The target is an Mce-associated membrane protein from Actinomyces oris, possibly just one domain of it. The site lay across a helical surface, the neighbouring strands and an acidic loop, and the binder was a 114-residue nanobody. All structures and binding effects here were computed, and none should be taken as an experimental result.

Target sequence: MASIPKDLDAEQSQVIKAYVDYDRATWDAYRDMNGTTAVESVTTGDQYQAFKKVYDERAAAGQHVEGEASTAITSVQINPDRYSSTVTVCADETKVRLISQDGAQVPSDDLGHKISLAVSLIKNDQGWVVNYSSVESVDQC

Starting nanobody: QVQLVESGGGLVQAGGSLRLSCAASGSFFRIFRMGWYRQAPGKQRELVAAISLNGKIEYADSVKGRFTLSRDNAKNTVYLQMNSLKPEDTAVYYCNVRSGVDYWGQGTQVTVSS

Numbering is sequential along each chain and follows no antibody scheme. Every mutation was made in the nanobody, on the best design so far, which I call the baseline.

The first mutant was F29->V in CDR1. The phenylalanine had rested against target Y30, A50, F51 and V54, with a backbone hydrogen bond to target S133. The prediction placed the mutant above the starting design, and it became the baseline. Valine kept only A50 and the hydrogen bond, so the contacts did not explain the gain.

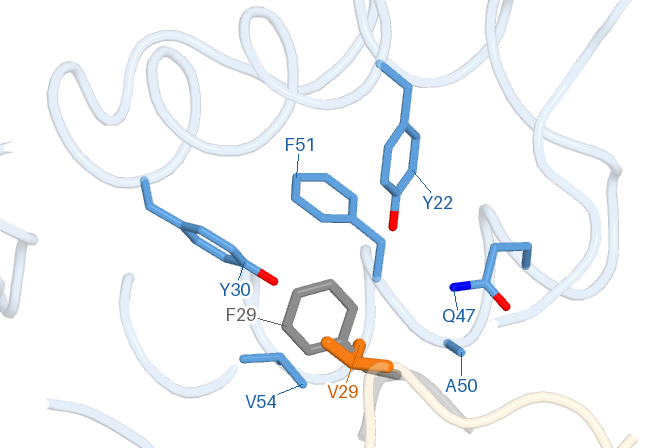
F29->V beside target Y30, A50, F51 and V54, with the old side chain gray, the new one orange and target residues blue. These views use one predicted model apiece and draw its polar contacts as dashes; the text counts only contacts that most of the models share.

R30->K in CDR1 came together with L53->S in CDR2. R30 had formed a salt bridge with target E93, both residues had touched target V135, and L53 had also reached target V138. The modelled complex bound far less tightly than the baseline, with no dependable pose. Lysine's shorter reach or serine's lack of greasy surface could have been responsible.

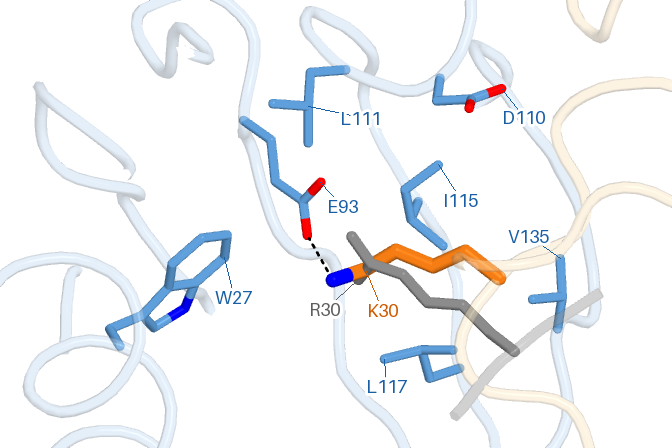
R30->K near target E93, D110 and V135.

F28->T and I31->L changed two CDR1 residues at the margin: F28 had grazed target Q47, A50 and S133, and I31 target V135. This binder was predicted to underperform the baseline badly and could not be docked with confidence. Such light contacts suggested an effect on the loop's own shape.

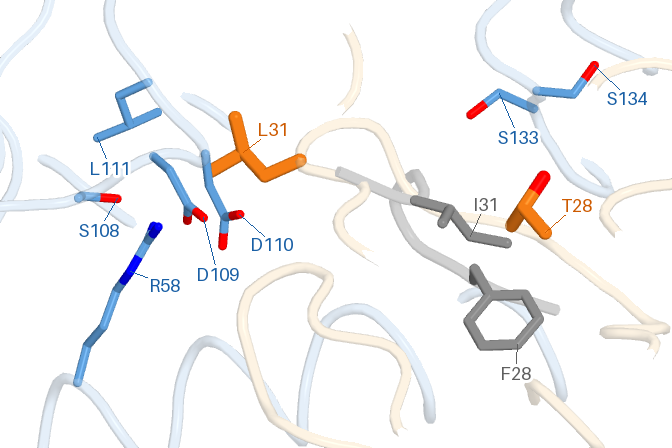
F28->T and I31->L laid onto the earlier pose, near target D109, D110 and S133.

L53->N put an amide where leucine had met target V135 and V138. The calculation ranked it level with the baseline, which stayed. Asparagine held V135 but not V138, and the salt bridge from binder R98 to target D110 disappeared. Apparently neither was essential.

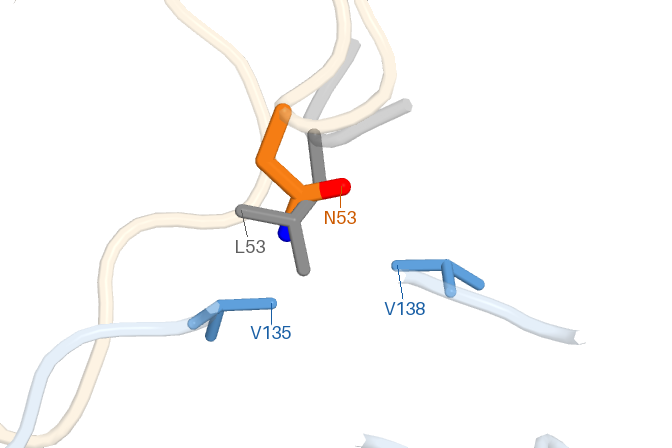
L53->N with target V135 and V138, the old binder laid onto the new pose.

V29->Q was paired with R30->K, replacing the valine against target A50 and the arginine bridging to target E93. Predicted binding was much weaker, and no reliable pose emerged. Both mutants containing K30 had now lost their pose, which cast suspicion on lysine, though a polar glutamine on a hydrophobic patch could also have hurt.

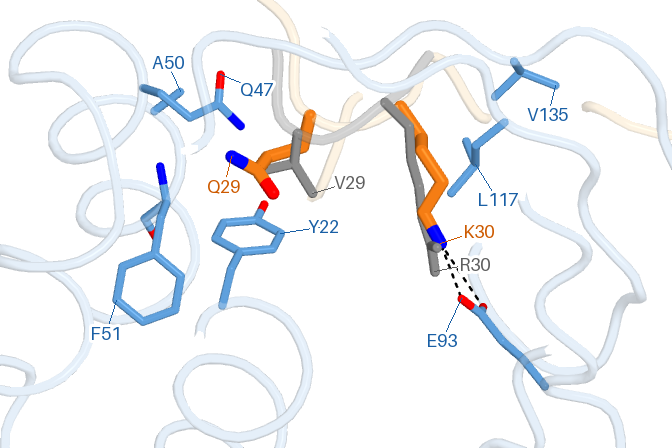
V29->Q and R30->K near target A50, F51, E93 and V135.

I31->L was then tried alone, at a residue that only brushed target V135. In the model it underperformed the baseline. Leucine brushed V135 just as lightly, and binder F32 picked up target D109. The contacts gave no reason for the drop, though moving the side chain's branch point may have disturbed CDR1.

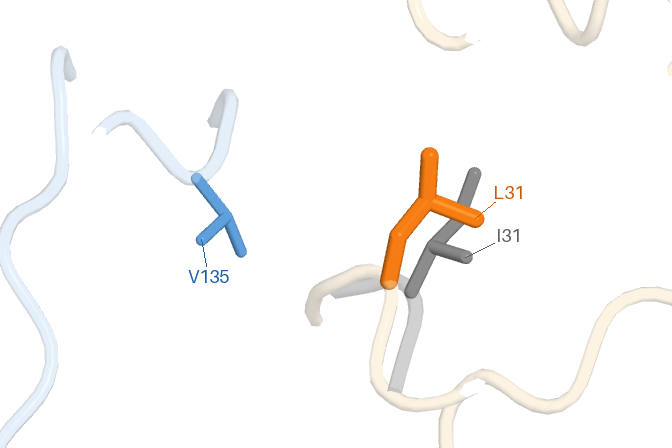
I31->L beside target V135.

S99->A removed a CDR3 hydroxyl at the fringe of target V54 and D110. The prediction put it above the baseline, and it was carried forward. Alanine was equally peripheral and binder R98 lost its salt bridge to target D110, so any benefit may have arisen within the loop.

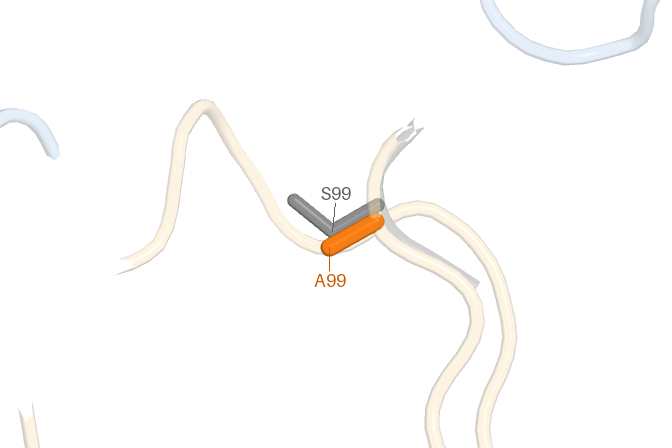
S99->A, with no target residue close enough to draw.

L53->V shortened the side chain lying on target V135 and V138. The complex was predicted to bind more tightly, and this became the baseline. Valine met target V135 and S137, while binder N54 gained a hydrogen bond to the target V138 backbone. Binder V29 also reached target F51, and binder F32 reached V135. The compact, branched residue probably let CDR2 settle closer to the strand.

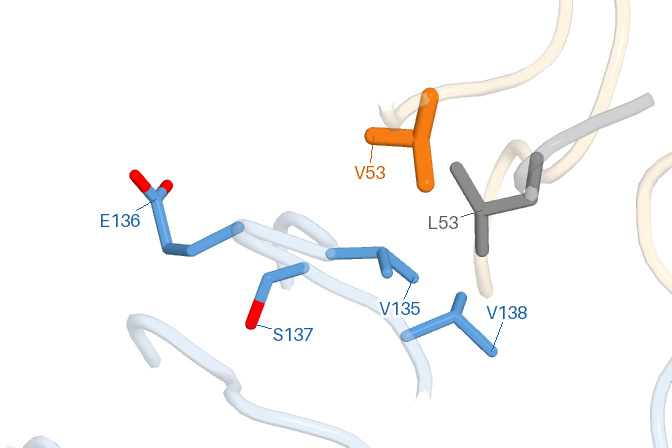
L53->V against target V135, S137 and V138.

V29->Y restored a ring where valine touched target A50 and F51 and bonded through its backbone to target S133. This binder matched the baseline in the prediction and was not kept. Tyrosine covered target Y30, F51 and V54 but gave up A50 and the hydrogen bond, plausibly an even trade.

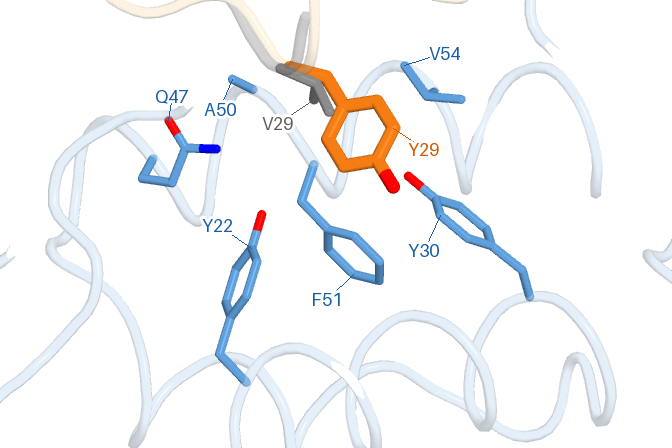
V29->Y among target Y30, A50, F51 and V54.

R30->V replaced an arginine that bridged to target E93, donated a hydrogen bond to the target D110 backbone and lay against target V135. The calculation placed it far below the baseline, without a credible pose. Valine could supply neither the charge nor the reach, and with the lysine mutants this pointed to arginine as an anchor.

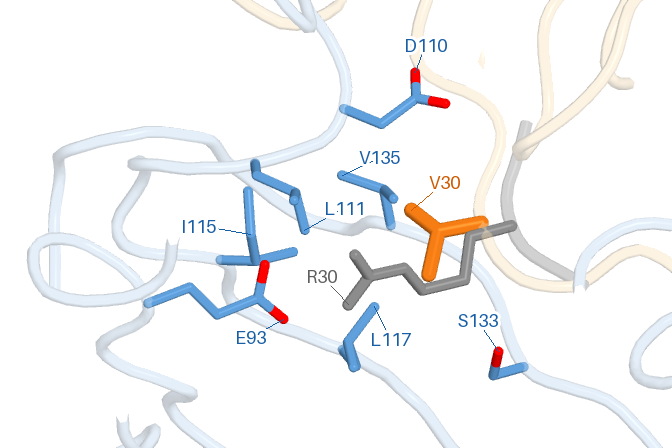
R30->V near target E93, D110 and V135.

V29->Y returned alongside F32->I. The valine had touched target A50 and F51, and the phenylalanine target D110, I115, V135 and V138. The modelled complex bound more tightly, and both mutations entered the baseline. Tyrosine now covered target Y30, A50, F51 and V54 and kept the backbone bond to S133. I32 sat against target D109 and D110, while binder R30 lost its bond to the D110 backbone. Since tyrosine alone had been neutral, the smaller residue at 32 may have helped it seat, but F32->I was never tested separately.

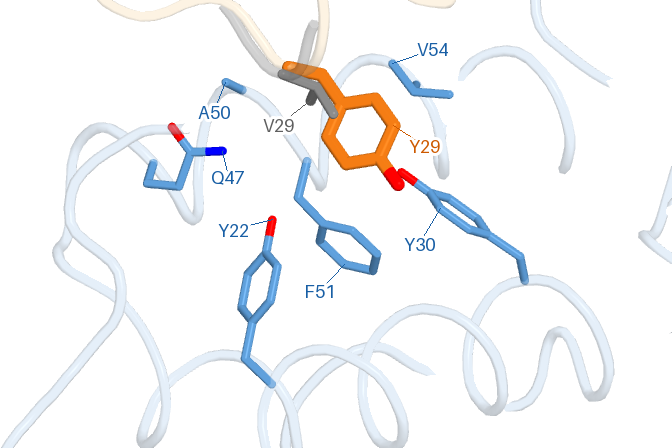
V29->Y with target Y30, A50, F51 and V54.

I31->M and I57->T changed a residue skimming target V135 and a CDR2 residue with no persistent target contact. The binder was predicted to match the baseline and was set aside. Both positions stayed peripheral, which probably explained the tolerance. Binder I32 traded target D110 for V138, and binder R30 moved against D110.

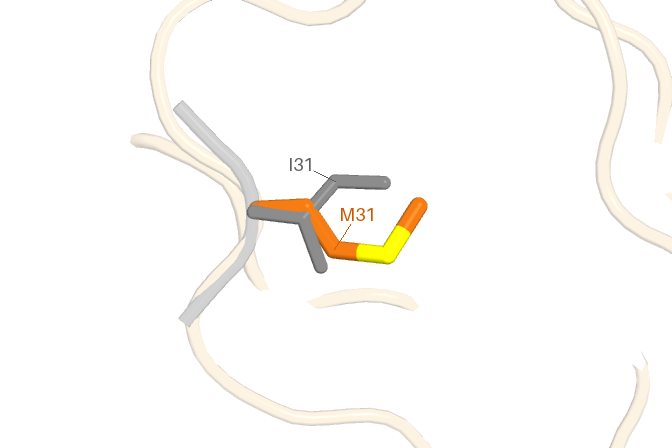
I31->M, with no target residue near enough to show.

I31->R introduced a charge where isoleucine just reached target V135. The prediction put it far below the baseline, and its pose was uncertain. A long cation directly after binder R30 may have upset the loop, though no contacts were available to confirm that.

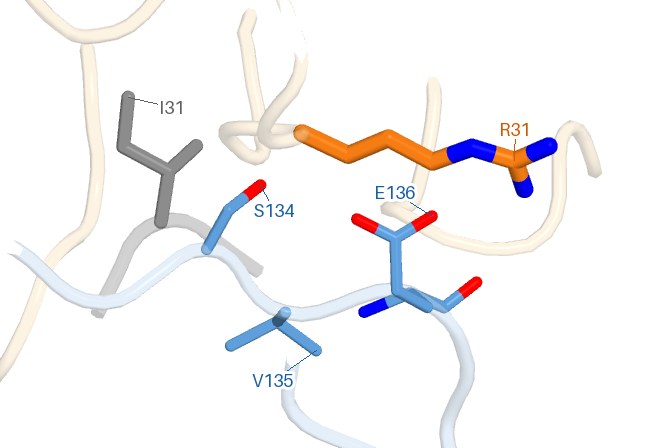
I31->R laid onto the earlier pose, near target S134, V135 and E136.

Y103->H altered the CDR3 ring leaning on target K53. The complex was expected to bind about as tightly as the baseline, which was retained. Histidine made the same contact, so either ring seemed to serve.

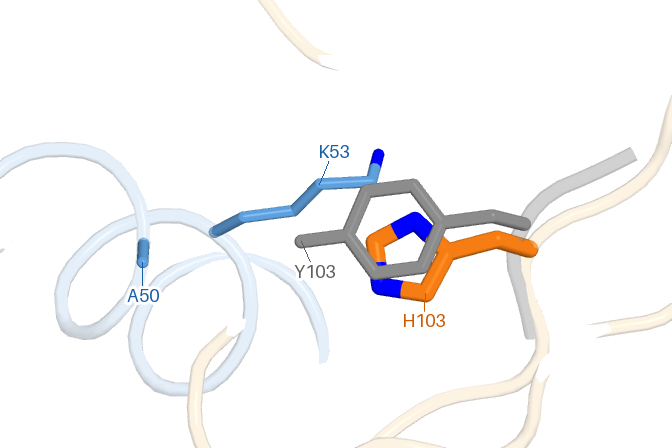
Y103->H near target A50 and K53.

G100->I added a side chain to a CDR3 glycine whose backbone was hydrogen-bonded to target D110. This binder fell far short of the baseline in the model. Isoleucine touched target D110, H113, I115 and V138, but the hydrogen bond vanished and binder I32 lost D110. The added bulk probably displaced the backbone from the acidic loop.

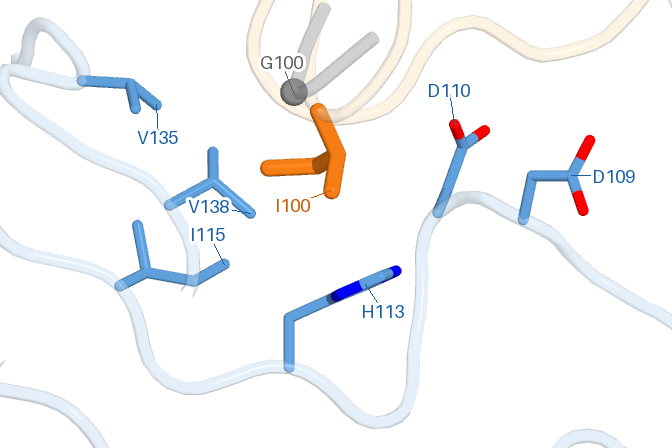
G100->I near target D110, H113, I115 and V138, the old binder laid onto the new pose.

R33->T removed a CDR1 salt bridge to target D109. The calculation ranked it level with the baseline, and it was not adopted. Threonine made no lasting contact, binder Y29 lost target F51, and binder R30 replaced I32 against target D110. The bridge apparently contributed little, perhaps because water competed for it.

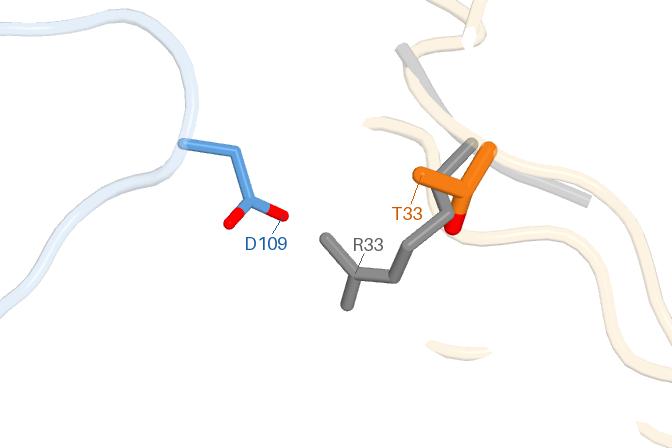
R33->T beside target D109.

V101->W enlarged a CDR3 residue nestled against target K53, V54 and E57. The complex was predicted to bind less tightly than the baseline. Tryptophan lay on target E57 and R58, having left K53 and V54. Binder I32, R98 and G100 gained contacts with target V138, D109 and R58 respectively, yet the ring was probably too large for valine's place on the helix.

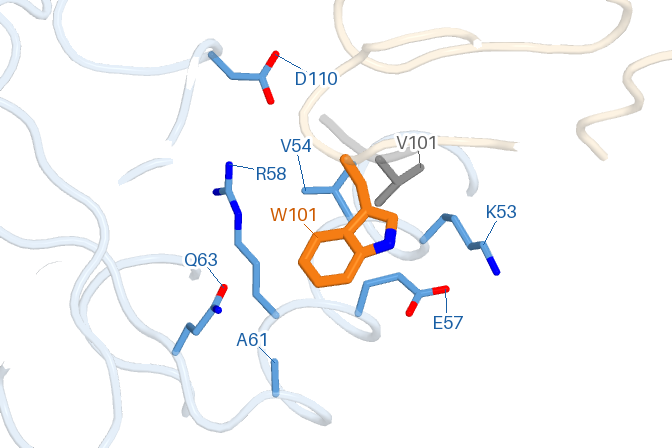
V101->W near target K53, V54, E57 and R58.

Y29->W enlarged the ring covering target Y30, A50, F51 and V54. The binder was predicted to match the baseline, so tyrosine stayed. Tryptophan retained only Y30 and V54 and lost the backbone bond to target S133. Binder R30 regained its bond to the target D110 backbone, which may have compensated.

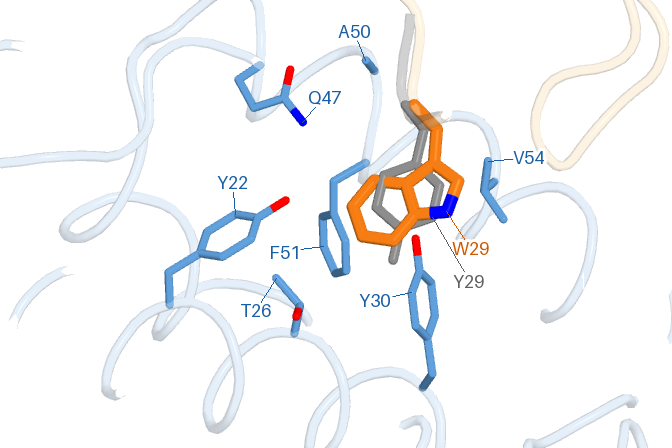
Y29->W among target Y30, A50, F51 and V54.

The best design overall carried F29->Y, F32->I, L53->V and S99->A. It was predicted to bind far better than the starting nanobody, with a confidently modelled interface.

Final nanobody: QVQLVESGGGLVQAGGSLRLSCAASGSFYRIIRMGWYRQAPGKQRELVAAISVNGKIEYADSVKGRFTLSRDNAKNTVYLQMNSLKPEDTAVYYCNVRAGVDYWGQGTQVTVSS

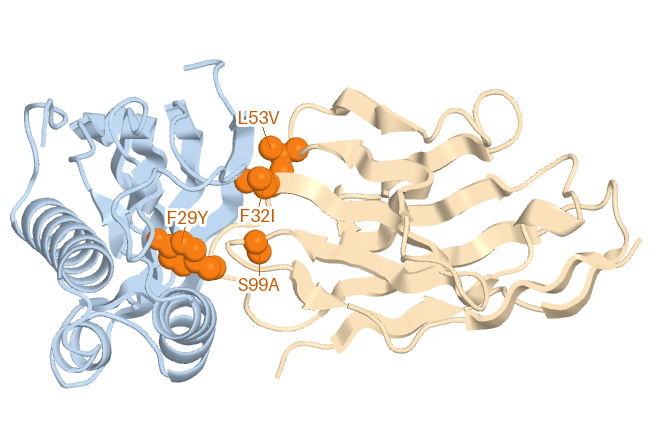
The final complex, with the target pale blue, the binder pale orange and the side chains that differ from the start as orange spheres.

Against this target, the predictions favored two features above all: arginine at binder position 30, reaching target E93, and glycine at 100, presenting its backbone to target D110. Position 29 suited a hydrophobic or aromatic residue on the patch around target Y30, A50, F51 and V54, best of all tyrosine paired with isoleucine at 32. Compact side chains did well elsewhere: valine at 53 against the strand bearing target V135, valine at 101 on the helix, and alanine at 99. Position 103 accepted either ring tried beside target K53, and the salt bridges from binder R33 and R98 to the acidic loop appeared dispensable.

The predictions argued against replacing binder R30, adding bulk at 100 or 101, and putting leucine or arginine at 31, even though that position hardly met the target. Extra contacts were a poor guide by themselves, and holding the binder's loops close to the target appeared to matter more.